Design review of a minibinder against RO2_1

A proline in a loop just past the end of a strand was the landmark of this site on RO2_1, a de novo designed protein. Nearby lay hydrophobic side chains from the target's strands and helices, along with several charged residues. Every structure here was a computed model of target and binder together, and every outcome was predicted rather than measured.

Target sequence: MGSSHHHHHHSSGLVPRGSHMRLVVLIVSNDKKLIEEARKMAEKANLELITVPGSPEEAIRLAQEIAEKAPGPVKVLVLITGSADPDEKTKAKKAAEEARKWNVRVRTVTSPDEAKRWIKEFSEE

Starting binder, 67 residues: QSSEEIRRLQREIRRVLERLRELGVDEEMYERFERMFRRIRKSNDVWEYEQFLEALKFYLNIWEQSQ

Folding the sequences together gives this model.
Amino acid sequence: MGSSHHHHHHSSGLVPRGSHMRLVVLIVSNDKKLIEEARKMAEKANLELITVPGSPEEAIRLAQEIAEKAPGPVKVLVLITGSADPDEKTKAKKAAEEARKWNVRVRTVTSPDEAKRWIKEFSEE
Amino acid sequence: QSSEEIRRLQREIRRVLERLRELGVDEEMYERFERMFRRIRKSNDVWEYEQFLEALKFYLNIWEQSQ
């Protein structure tokens, strides 16, 4: 019989040994089929996945905020589909550079298969 | 009817946004959510509203855990 009468409450600063990494995927896409296939892969890999109905830059900033605010260790993958004008690409590139120090990775995908490969690779890291 | 569903989703989105403000979410991040919501409100696509609500609820959960 395991003993857990002791309330071991560490409300701040403590990271469990053997790190339990929280894996989150954000998708920025209007491609409903791609999103649905990505959701199926995330479900199989036991990943959290949300869609973001904003610009790539906005999604990357949200990913950074999630990584910064979440309790405990977290990694975030941002998947982006669709074409972007040069200004949007520049903003997204700058946001991605800044987000790298927060365990945020950004990938541009053009097919459901590519999205699933990135999610699977992300889950195995 | 889709317009009724959109109005319901808009109300739910505003409730989550207000909850975030009550919890003291950073003003910069709140403004980003408001900007996204303004863009989505131009849409008649129920699915876009549903996805935004899910993203907001996810962030609310993160914020609550960080308190």

The binder met the target mainly through its second and third helices, with M36, I40 and F52 gathered against that proline, target P53. Each variant was made from the incumbent, the best design at that point, and compared with it.

1. Q to I at position 65 was predicted to weaken binding greatly, and the starting design remained the incumbent. Near the end of helix 3, the glutamine had hydrogen-bonded to target R22 and rested against target P71. Isoleucine kept the proline contact but had no polar group to offer the arginine. That loss probably outweighed a new contact between binder M36 and target V52.

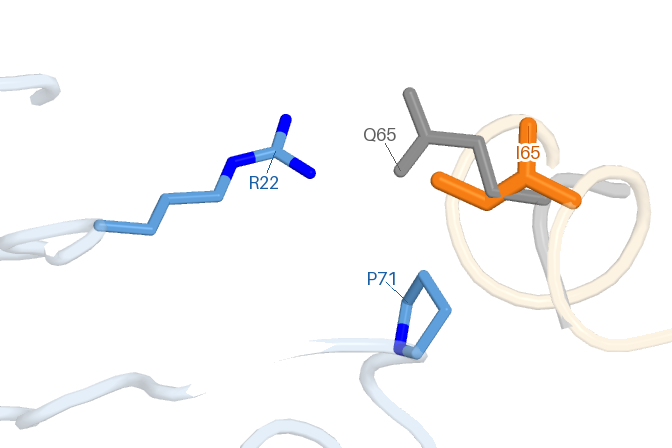
Q to I at position 65 beside target R22 and P71, with the old side chain in gray, the new one in orange and target residues in blue. Throughout, dashed lines are the polar contacts of just the one model drawn; the text counts only contacts that most of the models share.

2. F to L at position 52 increased predicted affinity and was carried forward. Both side chains lay against target P53 from helix 3, and with leucine in place, binder Q51 reached the proline too. The smaller residue may have let this part of the helix settle more closely on the target loop.

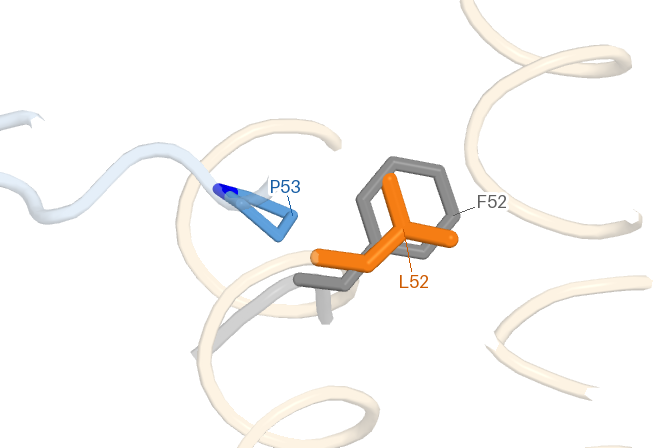
F to L at position 52, next to target P53.

3. With W to L at position 63, the modelled interaction got stronger, giving a new incumbent. The tryptophan, late in helix 3, had only grazed target K69, whereas leucine packed against it. A compact aliphatic group plausibly fitted the lysine's hydrocarbon stem better than the broad indole did.

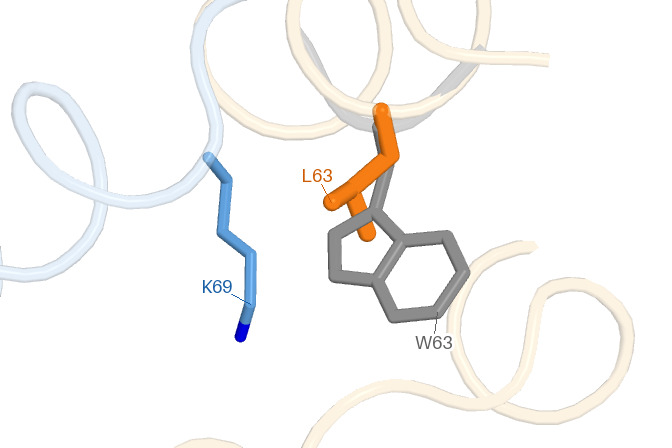
W to L at position 63, with target K69.

4. L to I at position 52 decreased predicted affinity, so leucine stayed. Isoleucine still met target P53, but binder I40 in helix 2 lost its contact with that proline. Since leucine had now outperformed both a larger ring and its own isomer, shape seemed to matter here beyond hydrophobicity alone.

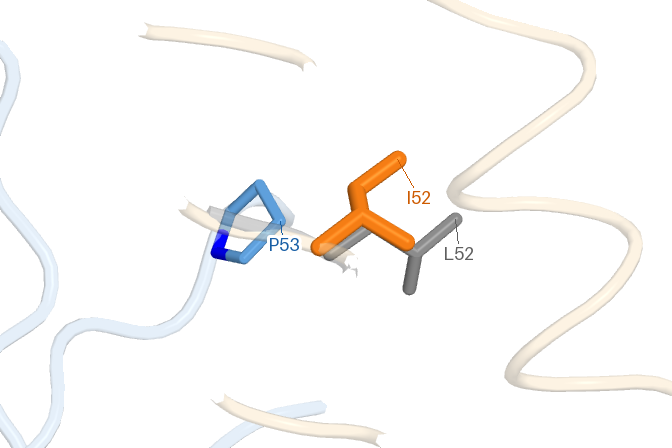
L to I at position 52, shown with target P53.

5. R to A at position 39 was predicted to weaken binding and was dropped. This helix 2 arginine had formed a salt bridge with target E58, while alanine made no lasting contact with the target. Binder I40 also came away from target P53. The missing charge pair was the likeliest cause.

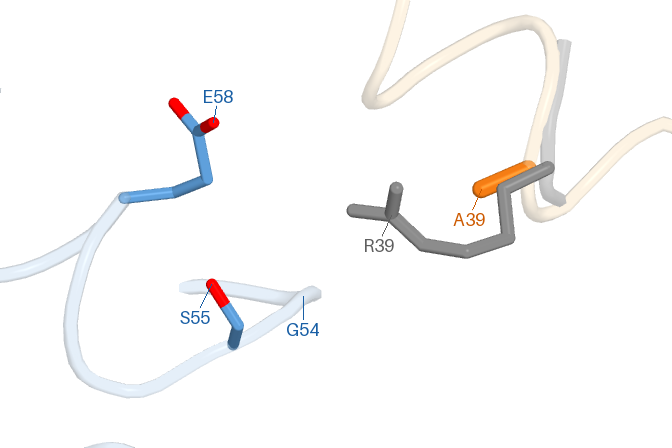
R to A at position 39, near target G54, S55 and E58.

6. F to Y at position 58 left predicted affinity about the same, and the incumbent stood. From helix 3, either ring sat against target V24, E48, I50 and I66. The tyrosine hydroxyl added hydrogen bonds to target R22 and E48, but these may only have repaid the cost of taking a polar group out of water.

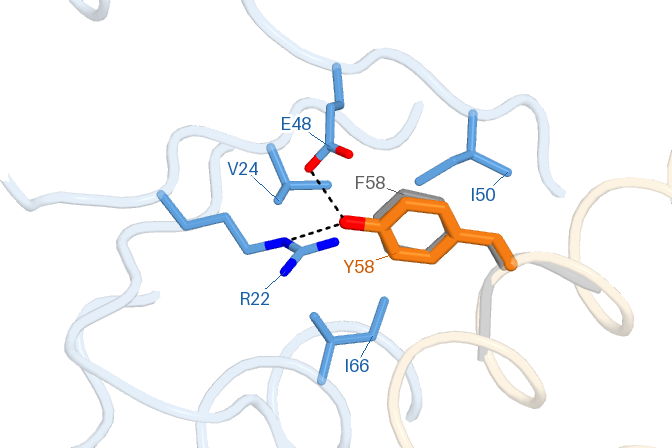
F to Y at position 58, among target R22, V24, E48, I50 and I66.

7. After I to L at position 62, the modelled interaction got weaker, and isoleucine was retained. Both isomers reached target I66, K69 and A70 from helix 3, but binder Q65 lost its contact with target P71. Moving the side chain's branch point may have shifted the end of the helix.

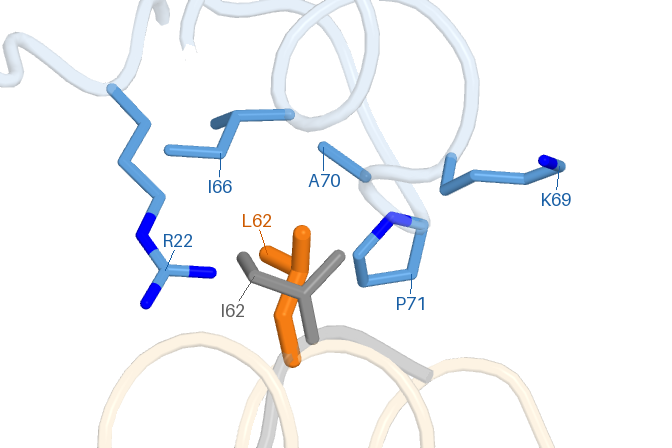
I to L at position 62, with target I66, K69, A70 and P71.

8. Three substitutions together, V to A at position 25, R to Y at position 32 and Q to E at position 65, were predicted to strengthen binding, and all entered the incumbent. Loop position 25 had no stable target contact before or after. In helix 2, R32 had paired with target E57 but also lain against the like-charged target R61. Tyrosine instead hydrogen-bonded to the backbone of target P53 and packed against target E58 and L62. Binder E65 turned the hydrogen bond with target R22 into a salt bridge and still touched target P71. Elsewhere, binder M36 traded target E58 for G54, and binder I40 and L52 loosened from target P53. Relief of repulsion and the new charge pair were both plausible gains, but no substitution was tested alone.

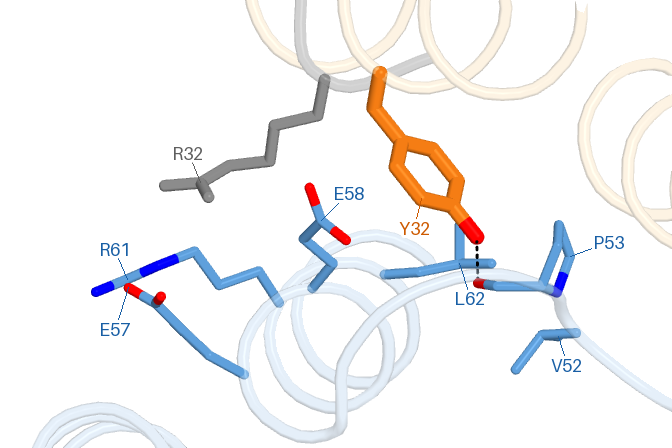
R to Y at position 32, with target P53, E57, E58, R61 and L62.

9. A to S at position 55 made no appreciable difference to predicted binding and was not kept. The helix 3 alanine had rested on target V52, whereas serine only brushed target I50, T51 and P53. Another small residue was apparently tolerated, though its hydroxyl found no hydrogen-bond partner on the target.

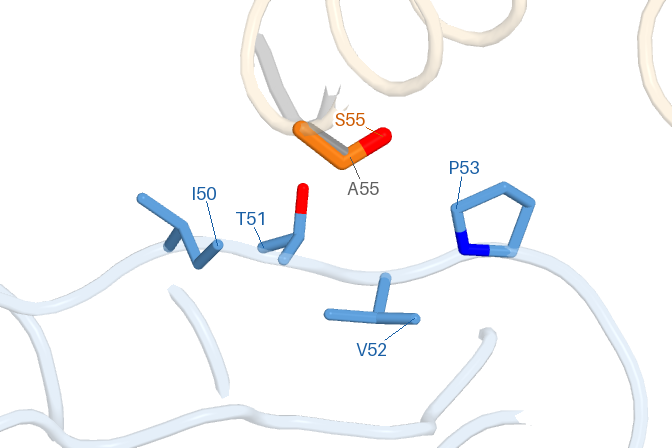
A to S at position 55, beside target I50, T51, V52 and P53.

10. F to L at position 58 lowered predicted affinity, so phenylalanine remained. Leucine held on to target I50 and I66 but no longer reached target V24 or E48. A new hydrogen bond from binder N61 to target R22 seemingly could not make up for covering less of this patch.

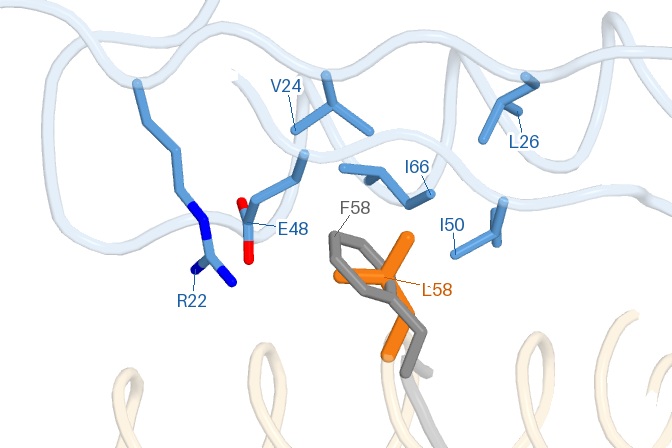
F to L at position 58, with target R22, V24, E48, I50 and I66.

11. Combining Y to H at position 32, L to Y at position 52 and F to Y at position 58 made the modelled interaction much weaker, and none was adopted. Histidine lay against target R61, giving up the tyrosine's hydrogen bond to the target P53 backbone and its contacts with target E58 and L62. Binder Y52 pressed on target P53, which leucine had only skimmed. Binder Y58 kept the ring's contacts and hydrogen-bonded to target E48. Because that substitution had been neutral in an earlier incumbent, suspicion fell on positions 32 and 52, whose effects could not be separated.

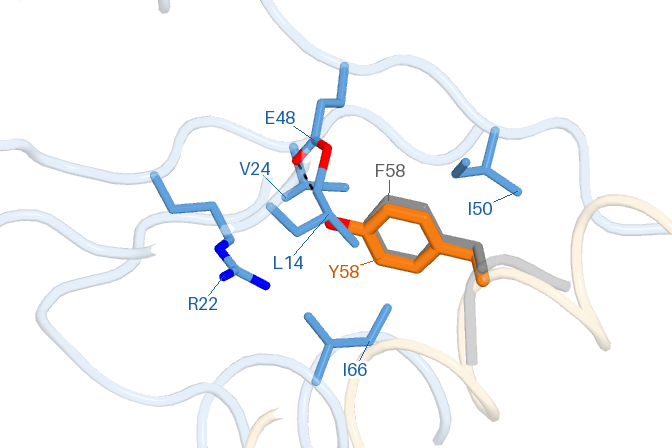
F to Y at position 58, shown with target R22, V24, E48, I50 and I66.

12. L to F at position 52, Y to D at position 59 and N to E at position 61 together cut predicted affinity sharply, and the incumbent was unchanged. Among these helix 3 residues, Y59 had packed against and hydrogen-bonded to target E65, while L52 and N61 had lightly touched target P53 and R22, respectively. The variant could not be placed reliably on the target, so its contacts were unknown. An aspartate facing target E65 might have been repelled, and phenylalanine at position 52 had already fared worse than leucine.

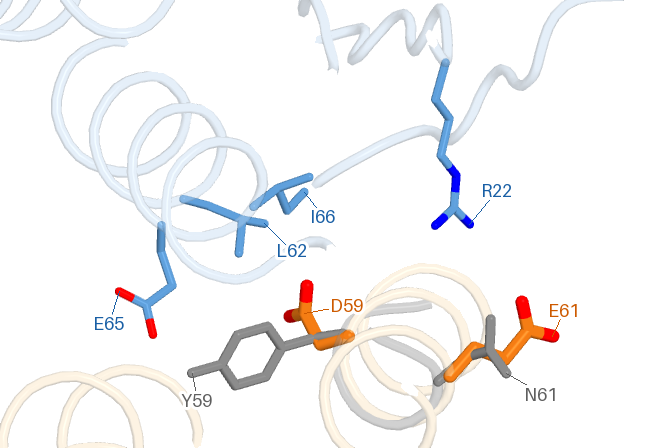
Y to D at position 59 and N to E at position 61, laid onto the earlier design's pose beside target R22, L62, E65 and I66.

13. R to K at position 39, L to Q at position 52 and A to D at position 55 were jointly predicted to weaken binding severely and were discarded. In the incumbent, binder R39 paired with target E58, L52 grazed target P53 and A55 sat on target V52. Modelling gave no dependable arrangement for the new complex. Lysine preserved the positive charge, so polar and charged groups facing the valine and proline were a reasonable, though unproven, explanation.

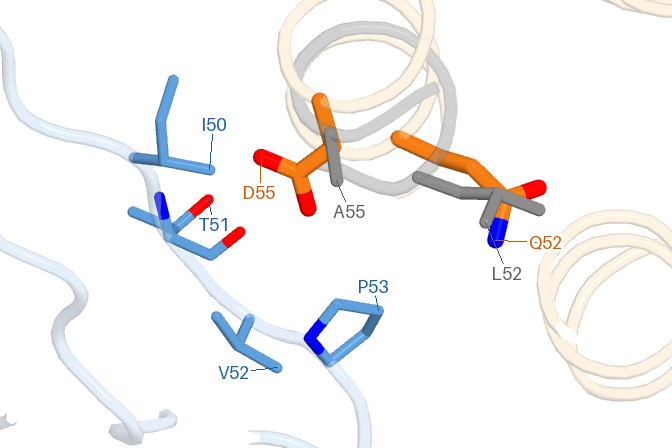
A to D at position 55 and L to Q at position 52, with target I50, T51, V52 and P53.

14. With E to D at position 28, predicted affinity held roughly steady, and glutamate stayed. This helix 2 residue had made only glancing contact with target R61, and the shorter aspartate made none that persisted. The position appeared to contribute little.

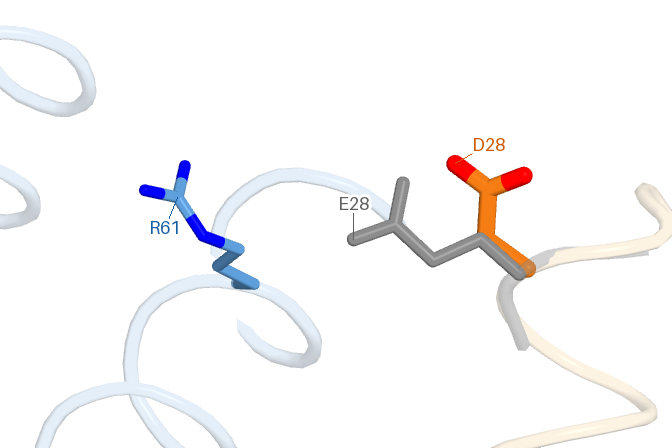
E to D at position 28, near target R61.

15. E to D at position 65 left the modelled interaction essentially unchanged and was not carried forward. Aspartate stayed against target P71 but lost the salt bridge to target R22. The contacts did not explain why this cost so little, and the result cautioned against crediting that bridge for the gain in variant 8.

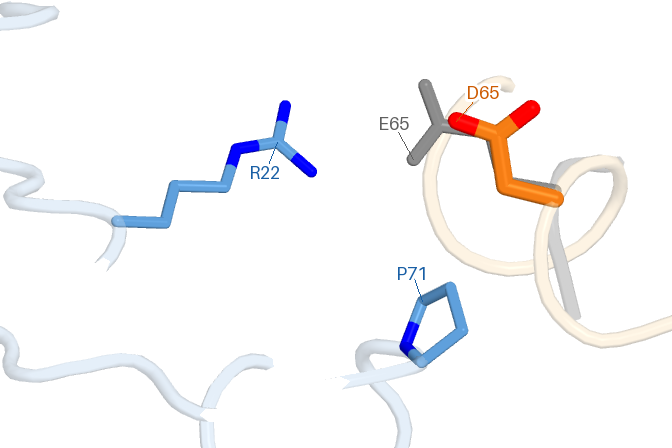
E to D at position 65, with target R22 and P71.

16. Q to M at position 51 had little effect on predicted binding, so the incumbent kept glutamine. Both side chains stretched from helix 3 across target T51, V52 and P53. Their similar length seemed to count for more than the polarity of the tip.

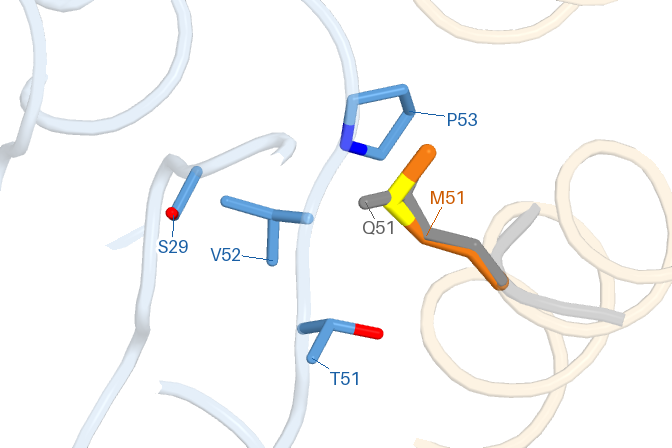
Q to M at position 51, alongside target T51, V52 and P53.

17. Y to F at position 59 decreased predicted affinity, and tyrosine was retained. The ring still met target E65 and also reached target L62, but without the hydroxyl it could not hydrogen-bond to the glutamate. That bond appeared to be worth keeping, in contrast to those a hydroxyl had added at position 58.

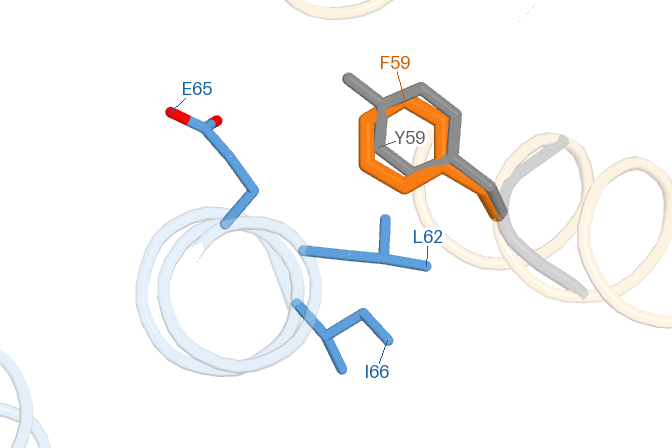
Y to F at position 59, with target L62, E65 and I66.

18. F to N at position 58 made the modelled interaction far weaker and was rejected. Asparagine touched target I50 but left target V24, E48 and I66 uncovered. Binder E54 also lost its packing against target I50 and its hydrogen bond to the backbone of target T51. With tyrosine neutral and leucine worse, this suggested that the patch called for a large, mostly nonpolar ring.

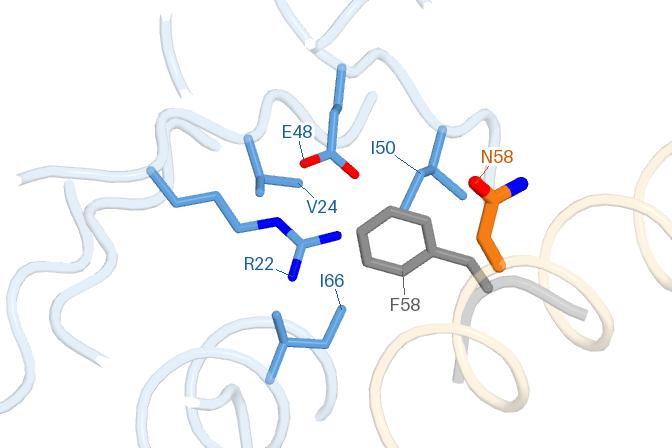
F to N at position 58, among target R22, V24, E48, I50 and I66.

The best design overall was variant 8, whose predicted binding was far stronger than that of the start and whose interface was modelled with confidence. It carried V to A at position 25, R to Y at position 32, F to L at position 52, W to L at position 63 and Q to E at position 65.

Final binder: QSSEEIRRLQREIRRVLERLRELGADEEMYEYFERMFRRIRKSNDVWEYEQLLEALKFYLNILEESQ

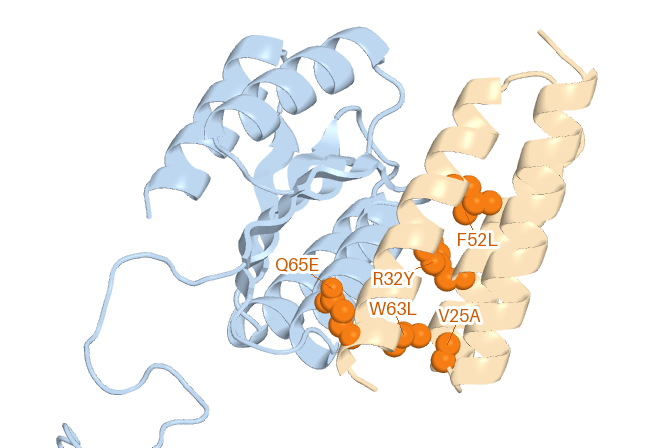
The whole final complex, with the target in pale blue, the binder in pale orange and the side chains that differ from the start as orange spheres.

Along binder helix 3, the predictions favored an aromatic ring at position 58 over target V24, E48, I50 and I66, and a tyrosine at 59 to hydrogen-bond with target E65. They preferred particular aliphatic shapes: leucine at 52 near target P53, and isoleucine at 62 with leucine at 63 near target K69. Position 65 did best with a polar or acidic residue facing target R22, although a salt bridge was not required. Position 55 accepted alanine or serine, and 51 accepted glutamine or methionine.

On helix 2, the predictions favored arginine at 39 opposite target E58 and, as part of a combined change, tyrosine at 32 reaching the target P53 backbone. They disfavored shrinking position 58, removing the hydroxyl at 59, truncating 39 and placing isoleucine at 65. Less certainly, because the evidence came from combined substitutions, they also argued against histidine at 32, polar residues at 52 and aspartate at 55 or 59.